Interviewer: A leucine on one strand of the target, a WGR domain-containing protein, is touched by both a helix and a strand of a 67-residue minibinder.

The target is: MTHMREYKPRRASKRWLDGDCPAGVLAIFDNPKFGDRYTVFYAEVITYEGDRHKYIGYRGMSAAPCDPQGVGLYSEMEAHAAANYRYFNSKKACKWTDLPEAVKNLVRHDLAKDTPPMKLKETE

The starting binder is: QVTLTEQDKKLLKAILQRGEERGNPKEKPEFEQHGNKYFAVFPESGFRTRLDKEQYEKLKKYLEENQ

Computed backbone of the complex, before any changes:
């Protein structure tokens, strides 16, 4: 895996990326009032030919994101918007070891690929 | 008129809820294609959600028909 310059939300720290947290995880948030409660940001900076912006990939997940009733959307955020997300969600930082196992598994699956897959239709 | 499955409705709800997470609950998504990648885009919030082609076409048409 090629190393990239890491983007870190201001309130994210190594104390949150604990246990066996993969190296490619940048930050983790728990927003219990949303259907995609768990948000995991990836460290890789994404660029596109002809697009001057830099992006950070992330996935928002319910507790069982691969279930028929689950959600697990993959999104990309401009670097400046990621800073704003960090600001508004700074009190929602979450430890890797506190994530549901199904969430961890989807994150591990994303990081095993060069490009995180879009979560489409699961097990239907 | 485009008919959404229950899974399509859940997807749409999840996409719109991300706009609410950014503090802009009224922002309507735009739709952009970059090569073989398809996105629902929230330019004021500065993010985009990746869709497969079928989801992109369905949601784009649905939202155009329903404002």
């Amino acid at each position: 895996m090629t190393h990239m310059r890491e983007y870190k939300p201001r309130r994210a720290s190594k104390r949150w990326l604990d246990g066996d947290c993969p190296a490619g995880v940048l930050a983790i948030f728990d927003n219990p009032k949303f259907g995609d409660r768990y948000t995991v940001f990836y460290a890789e900076v994404i660029t596109y030919e002809g697009d001057r912006h830099k992006y950070i990939g992330y996935r928002g997940m319910s507790a069982a994101p691969c279930d028929p009733q689950g959600v697990g959307l993959y999104s990309e955020m401009e670097a400046h918007a990621a800073a704003n997300y960090r600001y508004f969600n700074s009190k929602k930082a979450c430890k890797w070891t506190d994530l549901p196992e199904a969430v961890k598994n989807l994150v591990r699956h994303d990081l095993a690929k060069d490009t995180p897959p879009m979560k489409l239709k699961e097990t239907e | 008129q485009v008919t959404l499955t229950e899974q399509d409705k859940k997807l749409l709800k999840a996409i719109l809820q991300r706009g609410e997470e950014r503090g802009n609950p009224k922002e309507k998504p735009e739709f952009e294609q970059h090569g073989n990648k398809y996105f629902a885009v929230f330019p004021e919030s500065g993010f985009r959600t990746r869709l497969d082609k079928e989801q992109y076409e369905k949601l784009k048409k649905y939202l155009e028909e329903n404002q």

What is the evidence here?

Designer: Every structure and binding outcome comes from prediction, not measurement. Each mutant carries substitutions in the binder and is compared with the incumbent, the best design so far.

Interviewer: Take p.Lys10Met with p.Arg50Lys. Helical Lys10 hydrogen-bonds to target Pro68's backbone, while strand residue Arg50 pairs backbones with target Tyr74 and rests against it.

Designer: Computed binding goes down. No reliable pose emerges, so contacts cannot explain why.

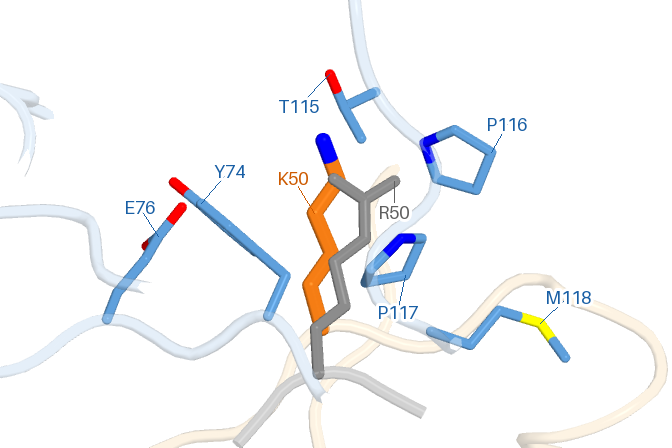
The p.Arg50Lys site near target Tyr74, with the old side chain gray, the new one orange and target residues blue. These views use one predicted model apiece and draw its polar contacts as dashes; the description keeps to bonds found in a majority of the models.

Interviewer: What about p.Lys37Arg, p.Arg48Pro and p.Arg50Phe? Lys37 grazes target Tyr48, and Arg50 meets target Tyr74. Arg48 contacts target Tyr48 and Tyr55, salt-bridges to Asp51 and Glu76, and pairs backbones with Glu76.

Designer: The modelled interaction gets much weaker, with no dependable pose. Proline lacks a backbone NH and may disrupt strand pairing, though it is not tested alone.

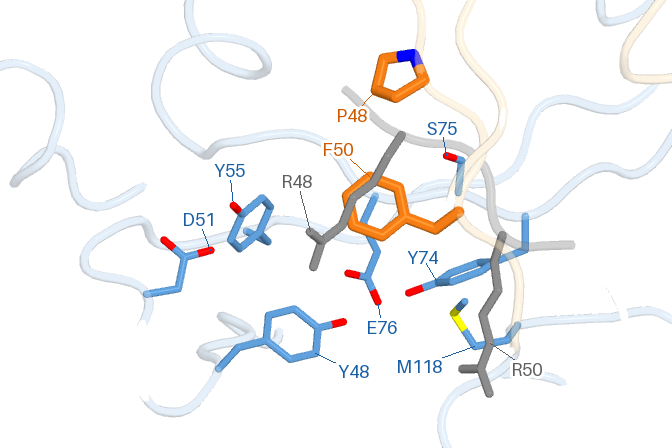
Substitutions p.Arg48Pro and p.Arg50Phe, with target Asp51, Tyr74 and Glu76.

Interviewer: And p.Gln7Arg with p.Gly46Lys? Gln7 brushes target Glu124, and Gly46 pairs backbones with target Glu78.

Designer: The predicted effect is positive, making this the incumbent. Lys46 keeps the pairing and lies against target Glu78, His80 and Ala81, surface that glycine has no side chain to cover. Arg7 takes over Lys10's bond to target Pro68. Either could help.

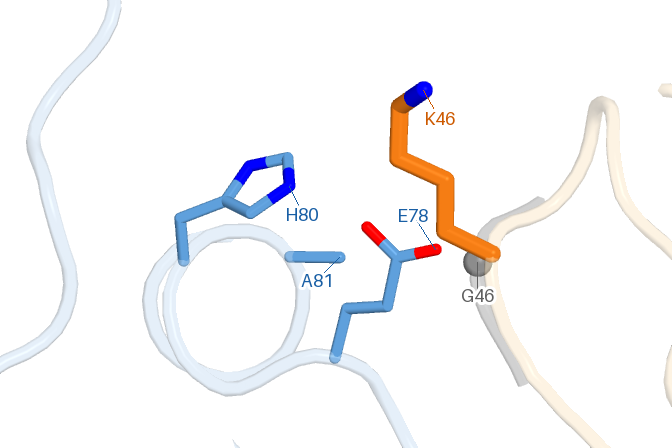
Substitution p.Gly46Lys, with target Glu78, His80 and Ala81.

Interviewer: How do p.Phe47Leu and p.Arg48Gln fare? Phe47 sits against target Met77, and Arg48 bridges to target Asp51 and Glu76.

Designer: Computed binding is about level, so the incumbent stays. Leu47 contacts target Tyr58 and Met77. Gln48 loses the salt bridges but hydrogen-bonds to target Glu76 and keeps the pairing. New Arg7 bonds to the target's tail may compensate.

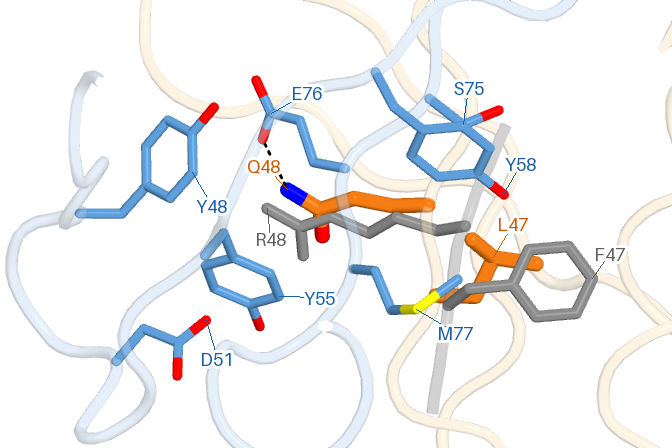
Substitutions p.Phe47Leu and p.Arg48Gln, with target Tyr58, Glu76 and Met77.

Interviewer: Consider p.Ile15Leu and p.Phe39Tyr, where the old residues touch target Leu73 and Glu76, respectively.

Designer: The predicted effect is roughly neutral, and neither is kept. Tyr39 hydrogen-bonds to target Tyr48 and Glu76, but binder positions 14 and 15 lose their packing against target Leu73, perhaps cancelling the benefit.

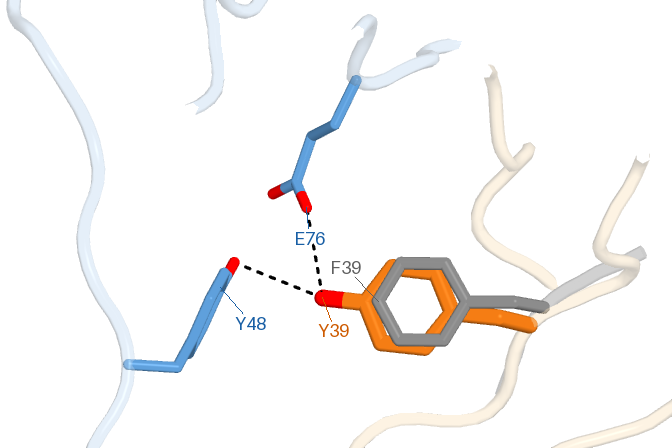
Substitution p.Phe39Tyr, with target Tyr48 and Glu76.

Interviewer: What of p.Arg7Met with p.Leu51Trp? Arg7 bonds to target Pro68, while Leu51 has no consistent partner.

Designer: Computed binding goes down sharply. Met7 only skims target Pro68. Trp51 reaches target Met118, but Thr49 loses target Leu73 and Ser75, suggesting that the bulky ring unsettles the binder's strand.

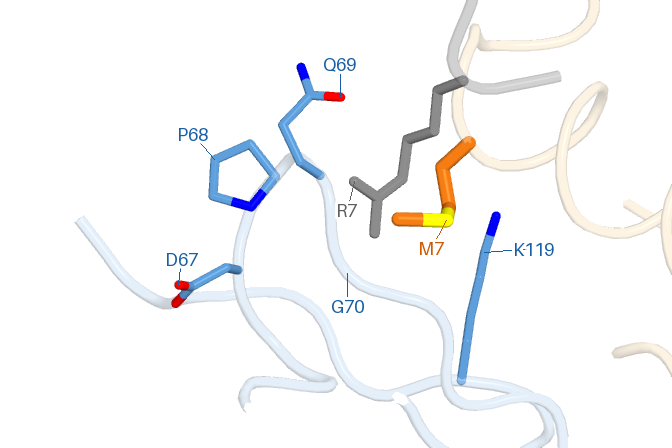
Substitution p.Arg7Met, with target Pro68 and Gln69.

Interviewer: And p.Ala14Lys, p.Glu21Lys and p.Lys37Leu? Ala14 meets target Leu73, Glu21 meets target Phe34, and Lys37 grazes target Tyr48 and Thr115.

Designer: The modelled interaction gets weaker, although Lys21 gains a salt bridge to target Asp36. Lys14 meets target Val71 instead of Leu73, and Arg7 loses its hydrogen bond. Those changes may outweigh the charge pairing.

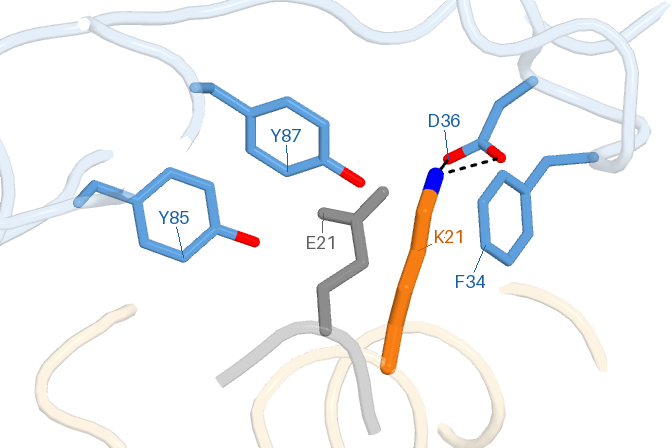
Substitution p.Glu21Lys, with target Phe34 and Asp36.

Interviewer: How about p.Ala14Ser with p.His34Lys? Ala14 rests on target Leu73, and His34 makes no lasting contact.

Designer: Computed binding goes up, and both carry forward. Ser14 hardly reaches target Leu73, while Lys34, on the first strand, lies against target Tyr48 and salt-bridges to Asp51. Its long, positively tipped chain plausibly suits that aromatic and acidic pair.

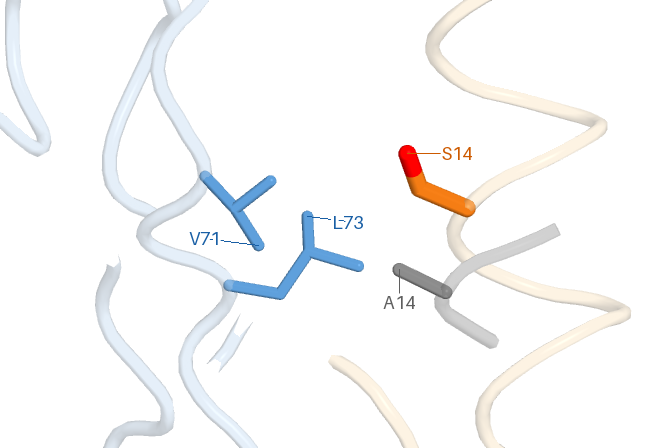
Substitution p.Ala14Ser, with target Val71 and Leu73.

Interviewer: What follows from p.Leu11Gln and p.Arg50Gln? Leu11 brushes target Leu73, and Arg50 lies against target Tyr74 and Pro117.

Designer: The predicted effect is negative. Gln11 still brushes target Leu73. Gln50 keeps target Tyr74 but loses Pro117, possibly through shorter reach.

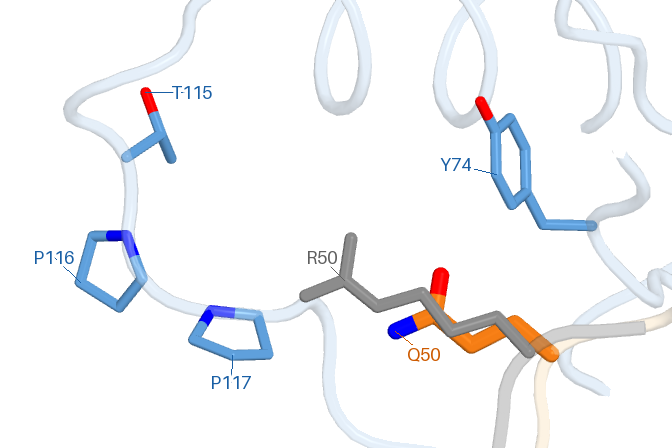
Substitution p.Arg50Gln, with target Tyr74 and Pro117.

Interviewer: And p.Asp52Glu with p.Gln55Asn? Loop residue Asp52 skims target Pro117 and Lys119, while helical Gln55 has no regular partner.

Designer: The modelled interaction gets stronger, giving a new incumbent. Glu52 merely grazes target Met118 and Asn55 holds nothing steadily, so the contacts leave this unexplained.

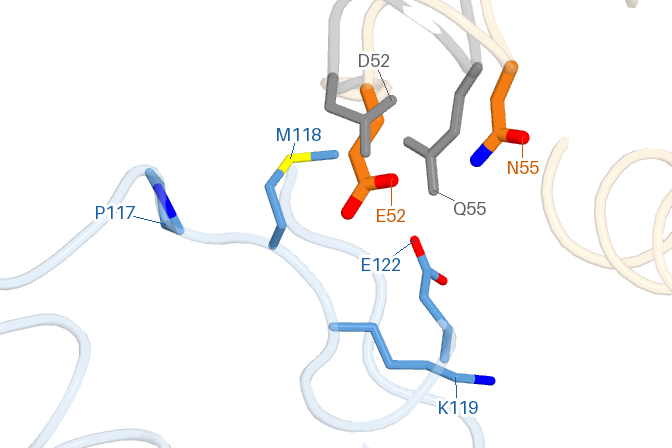
Substitutions p.Asp52Glu and p.Gln55Asn, with target Pro117, Met118 and Lys119.

Interviewer: Take p.Gln17Glu with p.Arg50Gln. Gln17 lacks a stable contact, and Arg50 now touches target Tyr74, Pro116 and Pro117.

Designer: The predicted effect is strongly negative. Gln50 loses both prolines. Glu17 brushes target Phe34 and Gly35, perhaps bringing unwelcome negative charge near target Asp36.

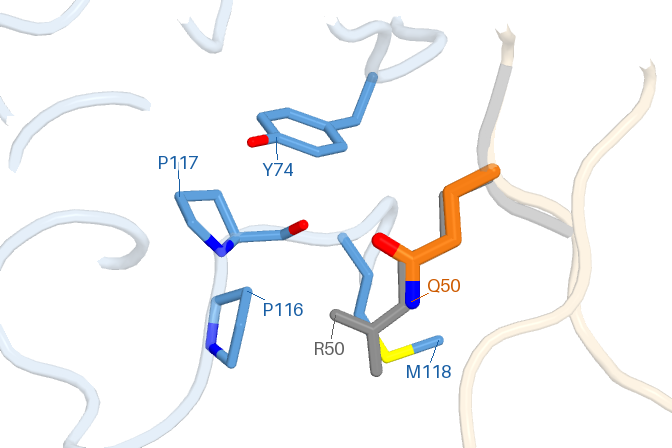
Substitution p.Arg50Gln, with target Tyr74, Pro116 and Pro117.

Interviewer: What about p.Lys37Arg and p.Thr49Tyr? Lys37 leans on target Tyr48, while Thr49 touches target Leu73 and hydrogen-bonds to Ser75.

Designer: Computed binding goes far down, and the pose is uncertain. Tyrosine may be too large for threonine's place, though p.Lys37Arg also appears in an earlier steep drop.

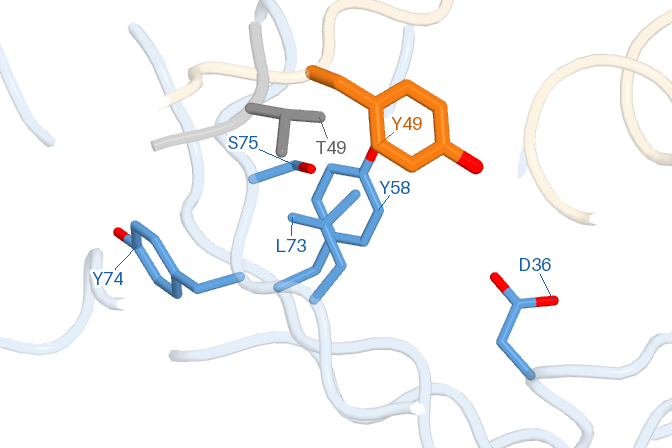
Substitution p.Thr49Tyr, with target Leu73 and Ser75.

Interviewer: And p.Lys46Glu with p.Arg48Lys? Lys46 contacts target Glu78 and Ala81, and Arg48 engages target Asp51, Tyr55 and Glu76.

Designer: The modelled interaction gets far weaker, without a trustworthy pose. Glu46 may repel target Glu78. Glutamine's earlier tolerance at binder position 48 points toward that reading but does not clear lysine.

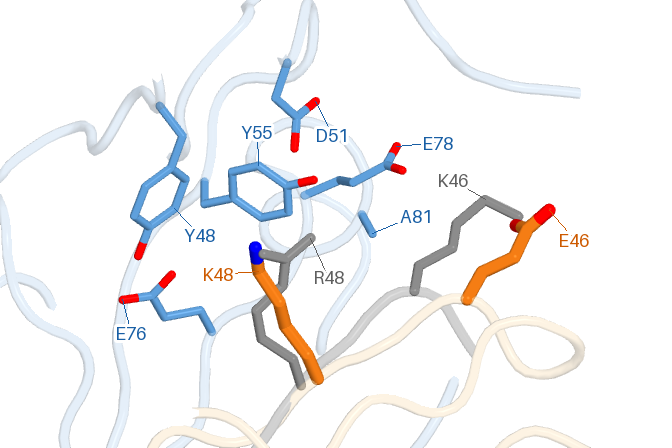
Substitutions p.Lys46Glu and p.Arg48Lys, with target Asp51, Glu76 and Glu78.

Interviewer: Consider p.Arg22Met, p.Tyr38Phe and p.Tyr56Phe. Helical Arg22 rests against target Tyr85, and neither binder tyrosine has a persistent contact.

Designer: Computed binding goes up, and this becomes the incumbent. Met22 settles against target Met77 and Phe88, a plausible hydrophobic match, while Lys10 gains target Gln69. The new phenylalanines make no firm contact but could contribute indirectly.

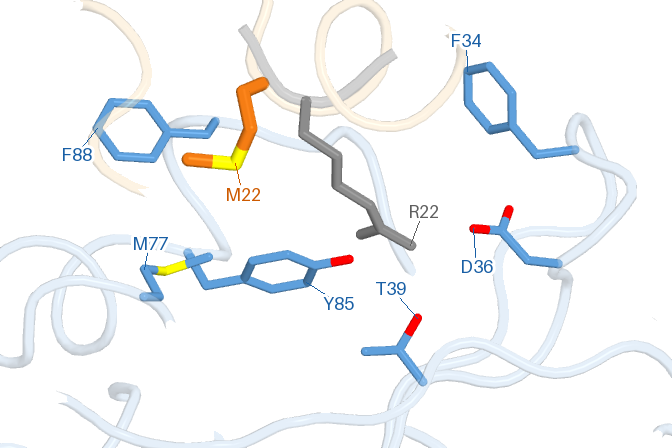
Substitution p.Arg22Met, with target Met77, Tyr85 and Phe88.

Interviewer: How do p.Gln1Met, p.Lys10Ala and p.Glu52Asp fare? Only Lys10 has a consistent partner, touching target Gln69 and bonding to its backbone.

Designer: The predicted effect is negative. Met1 stays unengaged and Asp52 meets target Pro117. Ala10 loses target Gln69, and Arg18 loses a bond to target Gly60 and packing against Leu73, suggesting a loosened helix.

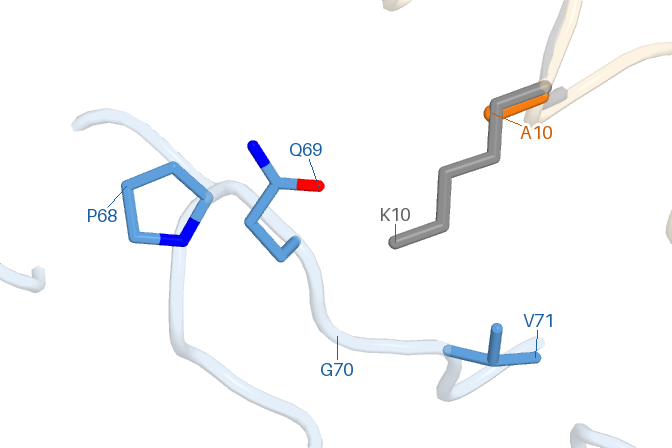
Substitution p.Lys10Ala, with target Pro68 and Gln69.

Interviewer: What do p.Leu11Gln and p.Arg50Gln do in this incumbent, where Leu11 rests on target Leu73 and Arg50 on target Tyr74?

Designer: The modelled interaction gets much weaker. The binder shifts, with Gln11 still against target Leu73. Gln50 keeps its backbone pairing but leans on target Met118, and Arg18 loses the same contacts again. The shift may explain the larger cost.

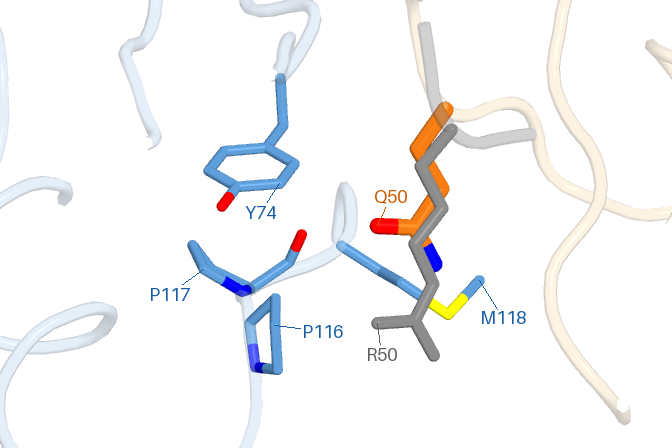
Substitution p.Arg50Gln, with target Tyr74 and Met118.

Interviewer: And p.Arg50Gln with p.Glu52Asp? Arg50 holds target Tyr74, while Glu52 has no settled partner.

Designer: Computed binding goes down. Asp52 is unengaged, and Gln50 retains only the backbone bond to target Tyr74. Every mutant replacing Arg50, whether by lysine, phenylalanine or glutamine, loses ground. Arginine's reach and flat, charged tip may both matter, although no mutant isolates it.

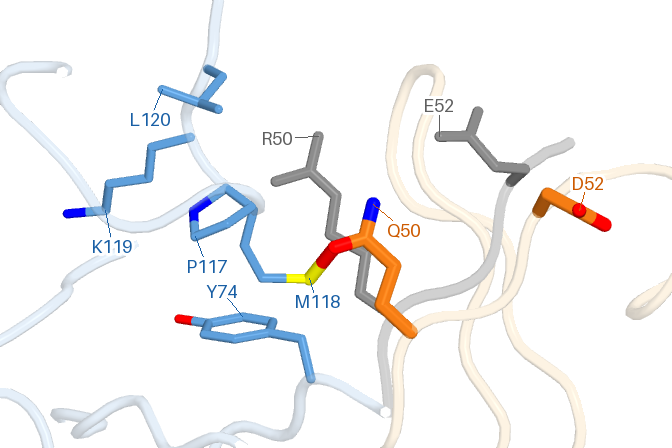
Substitutions p.Arg50Gln and p.Glu52Asp, with target Tyr74 and Pro117.

Interviewer: Which design is best overall?

Designer: The incumbent carrying p.Gln7Arg, p.Ala14Ser, p.Arg22Met, p.His34Lys, p.Tyr38Phe, p.Gly46Lys, p.Asp52Glu, p.Gln55Asn and p.Tyr56Phe. Its modelled interaction is far stronger than the starting binder's, and its interface is predicted with confidence.

Its sequence is: QVTLTERDKKLLKSILQRGEEMGNPKEKPEFEQKGNKFFAVFPESKFRTRLEKENFEKLKKYLEENQ

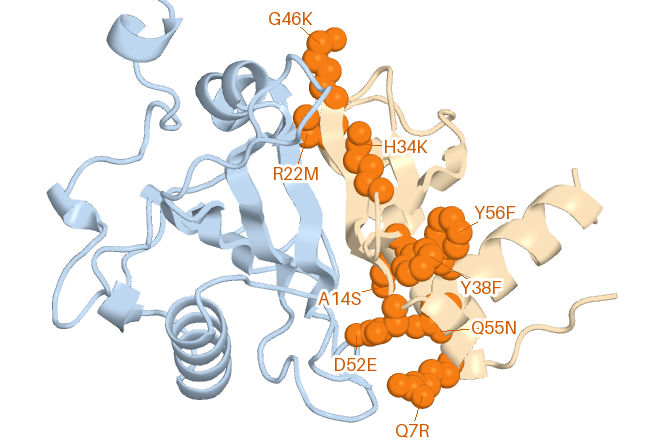
The whole final complex, with the target pale blue, the binder pale orange and side chains that differ from the start as orange spheres.

Interviewer: What does this target want from a binder?

Designer: The predictions favor a binder strand, positions 46 to 50, paired with target Tyr74, Glu76 and Glu78. Along it they favor lysine at 46, a hydrophobic residue at 47, arginine or possibly glutamine at 48, compact threonine at 49 and arginine at 50.

Around that strand, they favor Lys34 by target Tyr48 and Asp51, Lys10 reaching target Gln69, Leu11 on target Leu73, and hydrophobic Met22 against target Met77 and Phe88. Arg18, never varied, ties the helix to target Asp36, Leu73 and Ser75.

Because substitutions come in groups, each preference is an inference. With that caution, the predictions argue against proline in the pairing strand, an acid at binder position 46, bulky rings at 49 or 51, and replacing Arg50.